The target was a bacterial CbrC family protein.

Target sequence: MINKSDLPEFPYHRDPVESKSVRESDAKCECCGKARGIMYDGVIYSVDDPENICPWCIADGSASEKYDGSFFDAYFVDDNHNNIEVAPKYYPEVFCKTIGFSTYNPIGWWVHCNQPAEFVKRDEPYDMIFECKVCGKRHVIEDLD

Starting minibinder sequence: MSEKEKEEKNKEIEKEFKEVEKIIKKKYLKKLRALVPGKSKAEQKAIIKSVFRQFDAEMRPVPKPYRKLKQ

Co-folded model of the target and the binder:
Amino acid sequence: MINKSDLPEFPYHRDPVESKSVRESDAKCECCGKARGIMYDGVIYSVDDPENICPWCIADGSASEKYDGSFFDAYFVDDNHNNIEVAPKYYPEVFCKTIGFSTYNPIGWWVHCNQPAEFVKRDEPYDMIFECKVCGKRHVIEDLD
Amino acid sequence: MSEKEKEEKNKEIEKEFKEVEKIIKKKYLKKLRALVPGKSKAEQKAIIKSVFRQFDAEMRPVPKPYRKLKQ
Repeated sequence: MINKSDLPEFPYHRDPVESKSVRESDAKCECCGKARGIMYDGVIYSVDDPENICPWCIADGSASEKYDGSFFDAYFVDDNHNNIEVAPKYYPEVFCKTIGFSTYNPIGWWVHCNQPAEFVKRDEPYDMIFECKVCGKRHVIEDLD
Repeated sequence: MSEKEKEEKNKEIEKEFKEVEKIIKKKYLKKLRALVPGKSKAEQKAIIKSVFRQFDAEMRPVPKPYRKLKQ
């Protein structure tokens, strides 16, 4: 069993265990070569198709760099679901250094108080719950099938 | 449905999802690898995005584990 405390910190994805973003594995990570018992169980958007990438290599950015890839098909949105631009630093921080989770559609990633919110959890069947890192306000983004 | 029955149902869904995902992903990786060579970095990024959107669209109807079951 994998506990949330067994994972590296992901400032924009609160509970990758609940999201089913990880699996147990004795394999070596194809990025760092270490066998830490936990692998990413999702998609990397890249030409390569590594089977075994550990969460630590996602968190420190080395997997994104090695495979020239990202973990989300996403864009940033305001409270009214309009596409917006944010400071350039957030694009790699959120989309390349955050462990992925499954969605039906490209993600409108909520922005509040001038920065990306944290993905908290899904509230099925359709809701993605985000929480502002500054003020704690929550916002729902629907992921309709 | 009991908690045990829900867990058993989800494990069945998970097994089928992973089998289907492997098959569909192989198809789209083959397409991607045929299109990317010889392209600029900007073109490669656009191609990856386009092809994975097709992959995600094909995966959309596939039942996913650990989602609330529709009533």

All structures and binding effects described here were computed, and only experiments could confirm them.

Round 1 took the starting design as the parent and made K68->R in the binder's second helix, where the lysine had rested against target E124. The mutation was predicted to be very harmful. The model could no longer place the binder with confidence, so there were no new contacts to read. Since arginine kept the positive charge, charge alone was apparently not enough at this position.

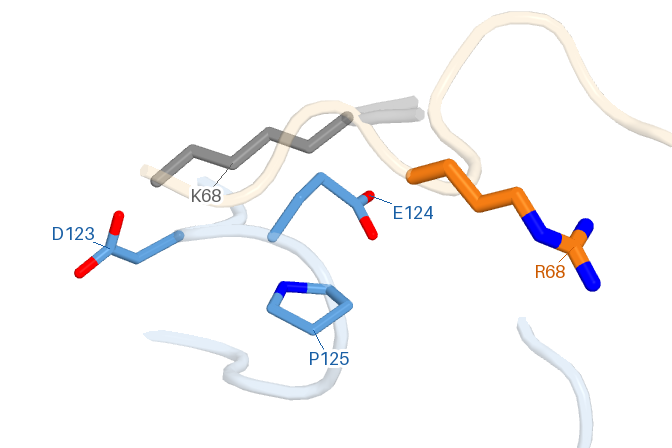
K68->R overlaid on the parent's pose near target D123, E124 and P125, with the old side chain in gray, the new one in orange and target residues in blue. The close-ups each come from a single predicted structure, whose polar contacts are dashed; only those that persist from model to model count as bonds in the text.

Round 2 tried K70->G in the binder's terminal loop, where the lysine had only grazed target Y126. By the model, this variant was less likely to bind. Glycine made no lasting contact, and farther away binder F52 lost its packing against target S46. Removing a positive charge near an acidic stretch of the target, or loosening the tail, may have been responsible.

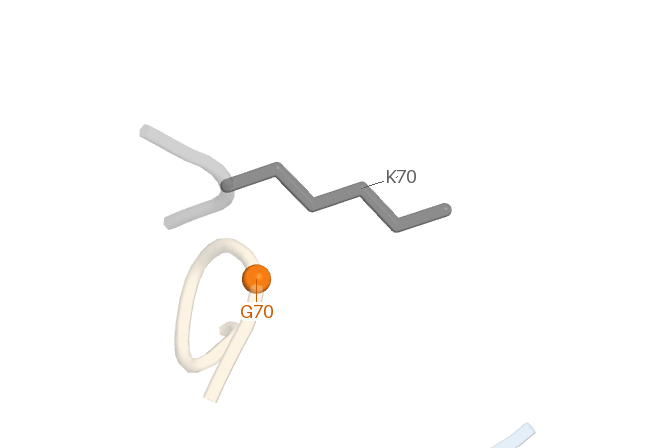
K70->G with the parent overlaid on the new pose and no target residue near enough to draw.

In round 3, E21->F replaced a first-helix glutamate that had lightly brushed target V43. The prediction was that this was strongly harmful, and no reliable binding arrangement emerged. An aromatic ring beside a valine can offer hydrophobic packing, and the glutamate's faint contact did not explain so large a loss.

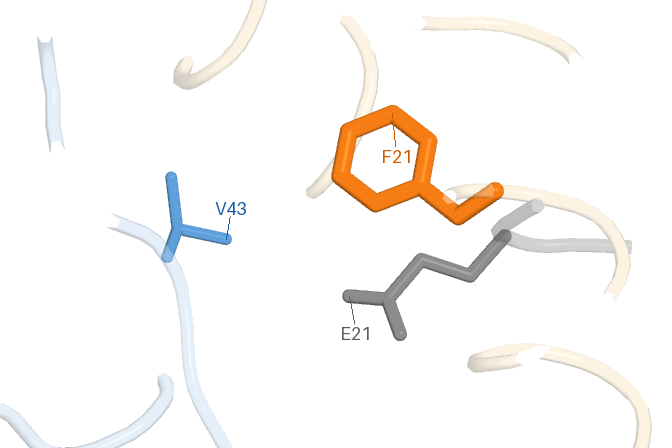
E21->F overlaid on the parent's pose, beside target V43.

Round 4 made L29->Y, also in the first helix, where the leucine had packed against target D49. The variant was far less likely to bind, by the model, and its position on the target became uncertain. The longer, rigid tyrosine may have been too large for the space beside the target loop running from S46 to D49.

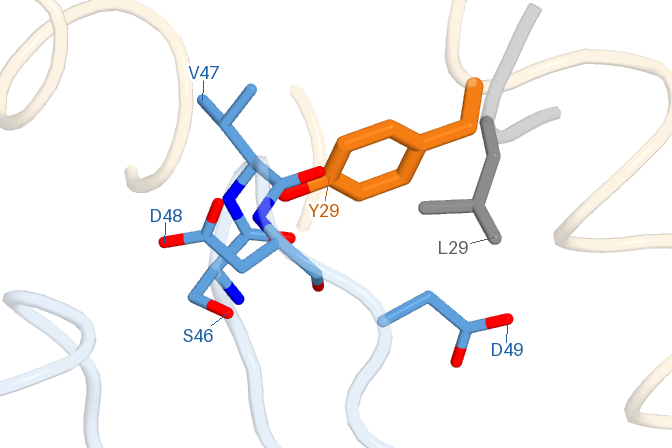
L29->Y overlaid on the parent's pose, with target S46, V47, D48 and D49.

Round 5 introduced Y66->Q near the end of the second helix, where the tyrosine had lain against target K20. This was predicted to be very harmful. No dependable complex was left to inspect. Glutamine can form hydrogen bonds but has no broad, flat face, so the loss of the ring was a possible cause.

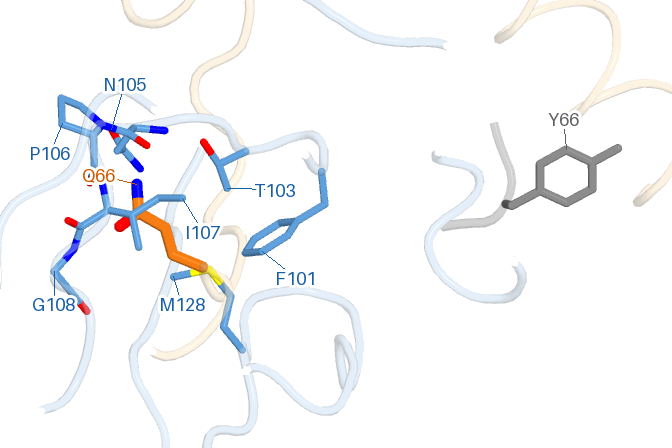
Y66->Q overlaid on the parent's pose, with target residues including F101, T103, N105 and P106.

Round 6 returned to the tail lysine that had skimmed target Y126, this time with K70->E. The model rated the variant less likely to bind. The new glutamate sat near target E124, bringing like charges together. Binder R67 gained packing against target Y126 but lost its hydrogen bond to target Y104, while binder Y66 left target K20 and binder E14 no longer lay close to target D41. Taken with the glycine result, this suggested that a positive side chain suited position 70.

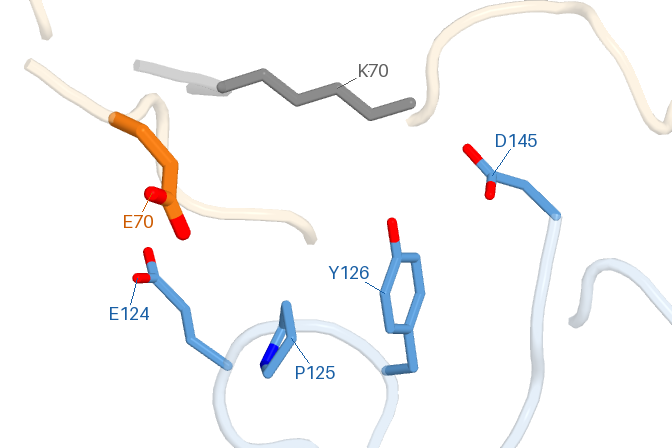
K70->E with target E124, P125, Y126 and D145.

In round 7, K68->Y replaced the second-helix lysine that had leaned on target E124. The mutation was predicted to be harmful. Tyrosine found no steady partner, and neighboring binder R67 lost its salt bridge to target E124. Both arginine and tyrosine end in bulky, flat groups, so the slimmer lysine may have let this end of the helix sit better.

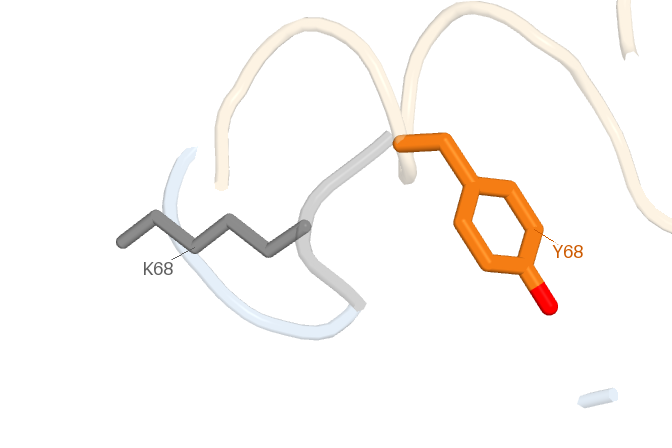
K68->Y with the parent overlaid on the new pose and no target residue within drawing distance.

Round 8 reversed a charge in the middle of the second helix with R53->E. The arginine had packed against target D73 and formed a salt bridge with it. By the model, binding became far less likely, and the binder had no well-defined placement. The likely reason was that an attraction to the aspartate had become a repulsion, in a spot where binder D56 already brought negative charge close.

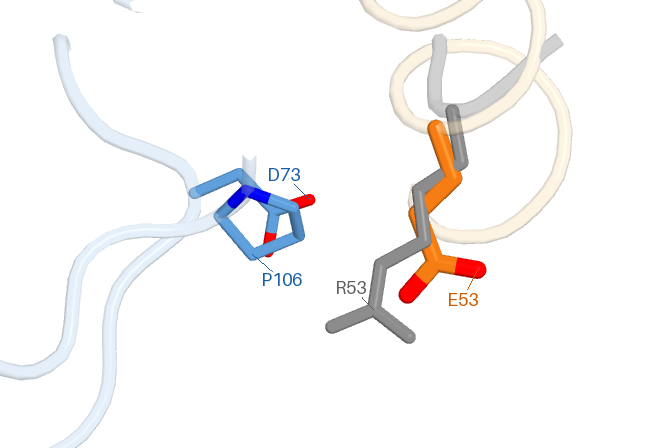
R53->E overlaid on the parent's pose, with target D73 and P106.

Round 9 changed the same partner of target D73 by R53->H. This too was predicted to be very harmful, and it gave no trustworthy structure of the complex. Histidine is shorter than arginine and mostly uncharged at neutral pH. The two results together suggested that losing the long, positive side chain was costly even without added repulsion.

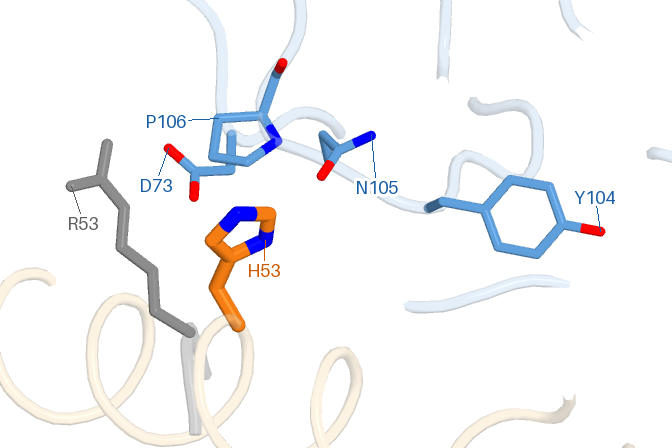
R53->H overlaid on the parent's pose, with target D73, Y104, N105 and P106.

Round 10 made K25->R in the first helix, where the lysine had formed a salt bridge with target D49. The variant came out far less likely to bind, and the model could not settle on how it docked. Arginine can also pair with aspartate, so the contacts did not explain the result. Its wider tip may have fitted poorly against this target loop.

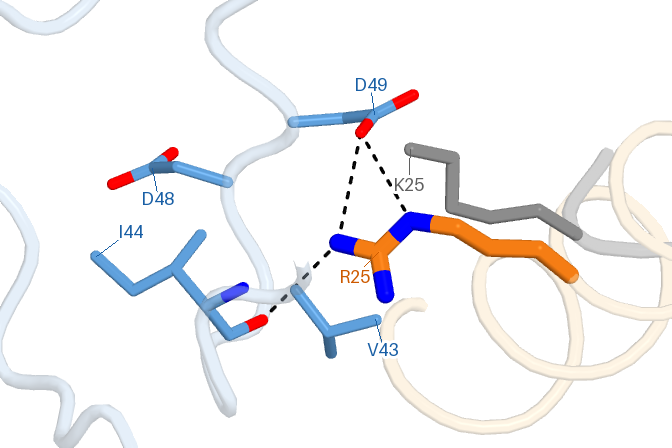
K25->R with target V43, I44, D48 and D49.

In round 11, Y66->F removed only the hydroxyl from the binder ring that had rested on target K20. It was predicted to be harmful, though less so than glutamine had been. Phenylalanine made only glancing contact with that lysine. Binder R53 gained packing against target P106, and binder F52 lost contact with target S46. Both the ring and its hydroxyl therefore seemed to contribute in this parent.

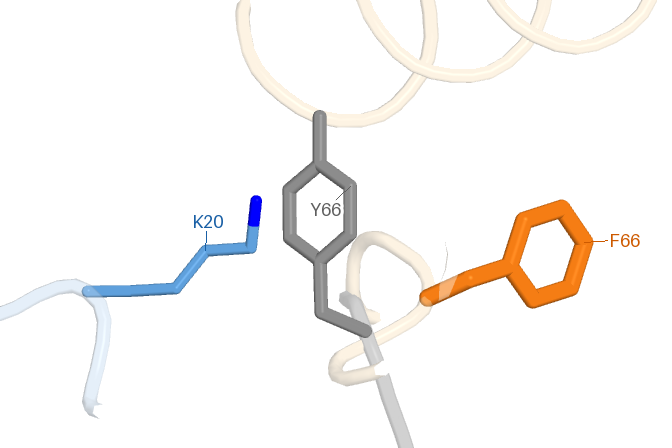
Y66->F beside target K20.

Round 12 tried F52->L in the second helix, where the phenylalanine had spread across target V43, Y45 and S46. By the model, the variant was much less likely to bind, with no convincing position on the target. Leucine is also hydrophobic, but it was probably too small and differently shaped to cover the patch that the ring had spanned.

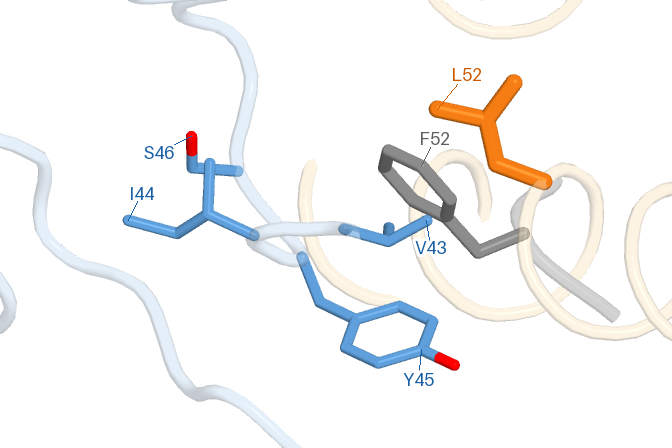
F52->L overlaid on the parent's pose, with target V43, I44, Y45 and S46.

Round 13 made R33->E in the first helix, whose arginine had hydrogen-bonded to the backbone of target V47. The mutation was predicted to be severely harmful, and the resulting complex was too uncertain to interpret. Glutamate cannot donate that hydrogen bond, and it probably also met repulsion from target D48 and D49. The starting design was still the parent.

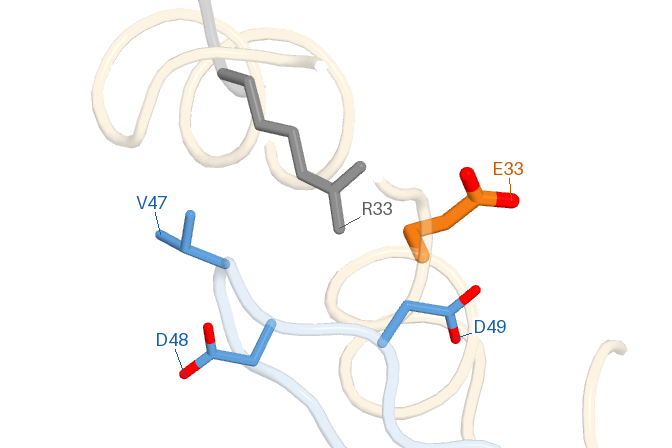
R33->E overlaid on the parent's pose, with target V47, D48 and D49.

In round 14, P63->K replaced a second-helix proline that had made no consistent contact with the target. The model found this variant more likely to bind. The lysine hydrogen-bonded to the backbone of target T103 and lay against target Y104. Binder K64 gained packing against target D145, and binder K70 took over from binder Y66 against target K20. The gain may have come from reaching a loop that proline could not, and perhaps from freeing the helix of proline's backbone constraint. This variant became the parent.

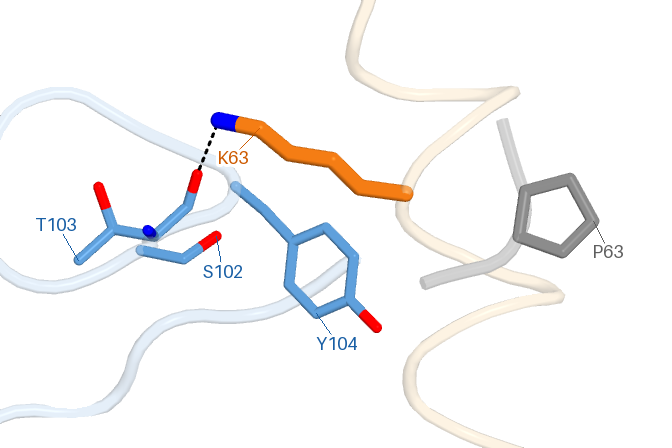
P63->K with the earlier binder overlaid on the new pose, beside target S102, T103 and Y104.

Round 15 made K63->L, replacing the lysine that had engaged the backbone of target T103 and packed against target Y104. The swap was predicted to be harmless, with no clear gain. Leucine kept the packing and gave up the hydrogen bond, which suggested that neither that bond nor the positive charge was essential here. The parent kept K63.

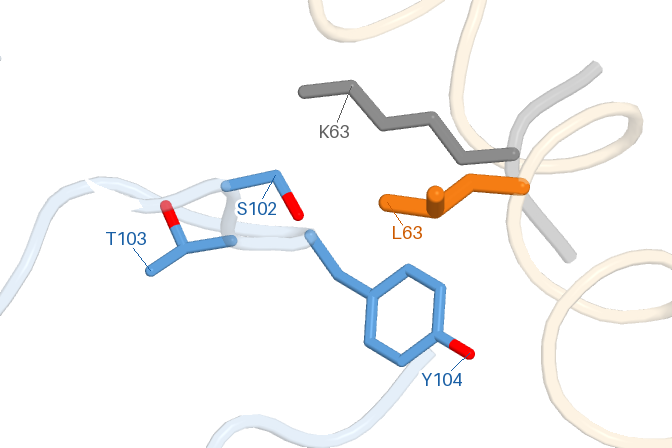
K63->L with target S102, T103 and Y104.

Round 16 tried K63->Y at the same contact with target T103 and Y104. This variant was less likely to bind than the parent, by the model. Tyrosine only brushed target S102, T103 and Y104. Across proline, lysine, leucine and tyrosine, the favored residues were those that packed against target Y104, which a bulky ring apparently could not do from this position. K63 stayed.

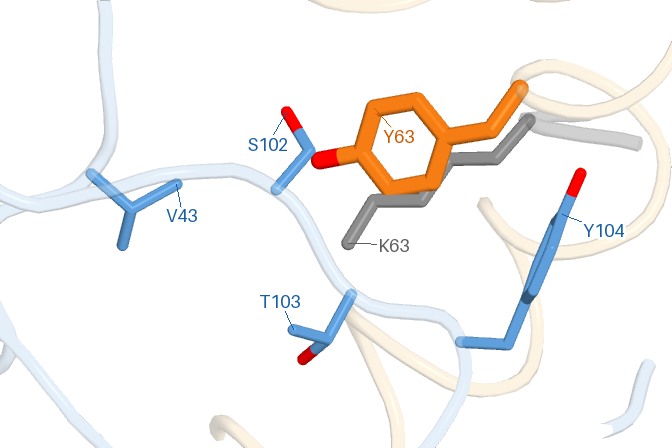
K63->Y with target V43, S102, T103 and Y104.

Round 17 made E14->Y in the first helix, where the glutamate had sat close to the likewise negative target D41. The mutation was predicted to be helpful. Tyrosine both hydrogen-bonded to that aspartate and packed against it, probably turning a repulsion into a favorable contact. Elsewhere, binder Y66 regained its packing against target K20, the backbone of binder R67 hydrogen-bonded to the same lysine, and binder D56 was no longer close to target D73. Y14 was carried forward with K63 in the new parent.

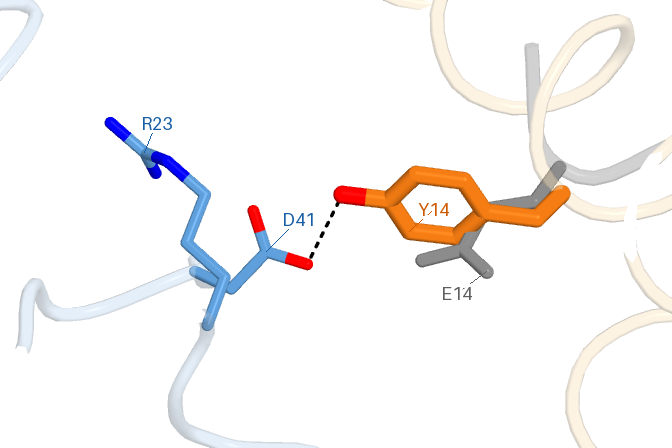
E14->Y with target R23 and D41.

Round 18 changed the binder's C-terminal residue, which had no stable target contact, by Q71->F. It was predicted to be harmless, leaving the design about as likely to bind as before. Phenylalanine packed against target K20, and binder K18 gained a hydrogen bond to the backbone of target D41, but binder K41 lost its salt bridge with target D68. These changes may have offset one another, and the mutation was not kept.

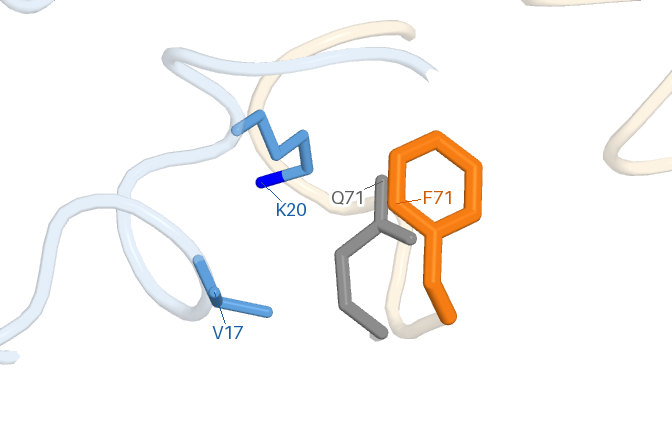
Q71->F with target V17 and K20.

The best design overall was the parent from round 17, carrying E14->Y + P63->K. By the model, it was far more likely to bind than the starting design, and its interface was predicted with confidence.

Final sequence: MSEKEKEEKNKEIYKEFKEVEKIIKKKYLKKLRALVPGKSKAEQKAIIKSVFRQFDAEMRPVKKPYRKLKQ

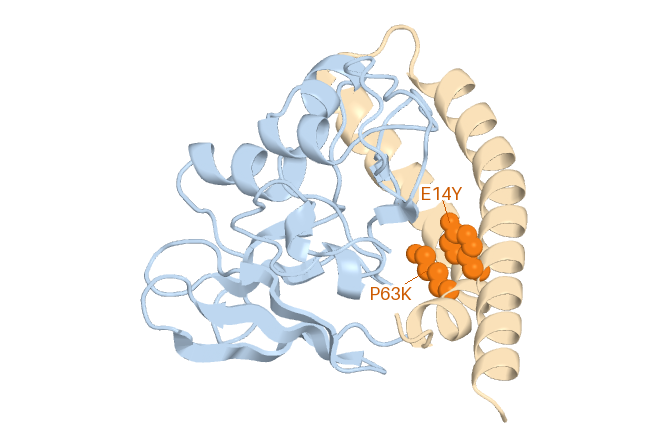
The whole final complex, with the target in pale blue, the binder in pale orange and the side chains from E14->Y + P63->K as orange spheres.

The predictions favored a binder with a hydrophobic center surrounded by positive and hydrogen-bonding side chains. In the center, binder F52 covered target V43 and Y45 and appeared to need its large ring. Binder L32, V36 and I48 packed around target V47, although these were never varied. Around them, the model preferred binder K25 and L29 against target D49, binder R33 at the backbone of target V47, and binder R53 paired with target D73.

Toward the edges, the predictions favored a neutral hydrogen-bond donor, tyrosine, at binder position 14 facing target D41, and lysine or leucine at position 63 to pack against target Y104. Binder R60, K64 and R67 also gathered around that tyrosine, with K64 forming a salt bridge to target D145 and R67 pairing with target E124 and D143. Binder E21, Y66, K68 and K70 fared better than every replacement tried, despite their modest contacts.

The predictions argued against acidic side chains facing the target's acidic loops, as at binder positions 14, 33, 53 and 70, and against tyrosine at positions 29, 63 and 68. They also disfavored arginine in place of binder K25 or K68, so this target seemed to want the right side-chain shape as well as the right charge.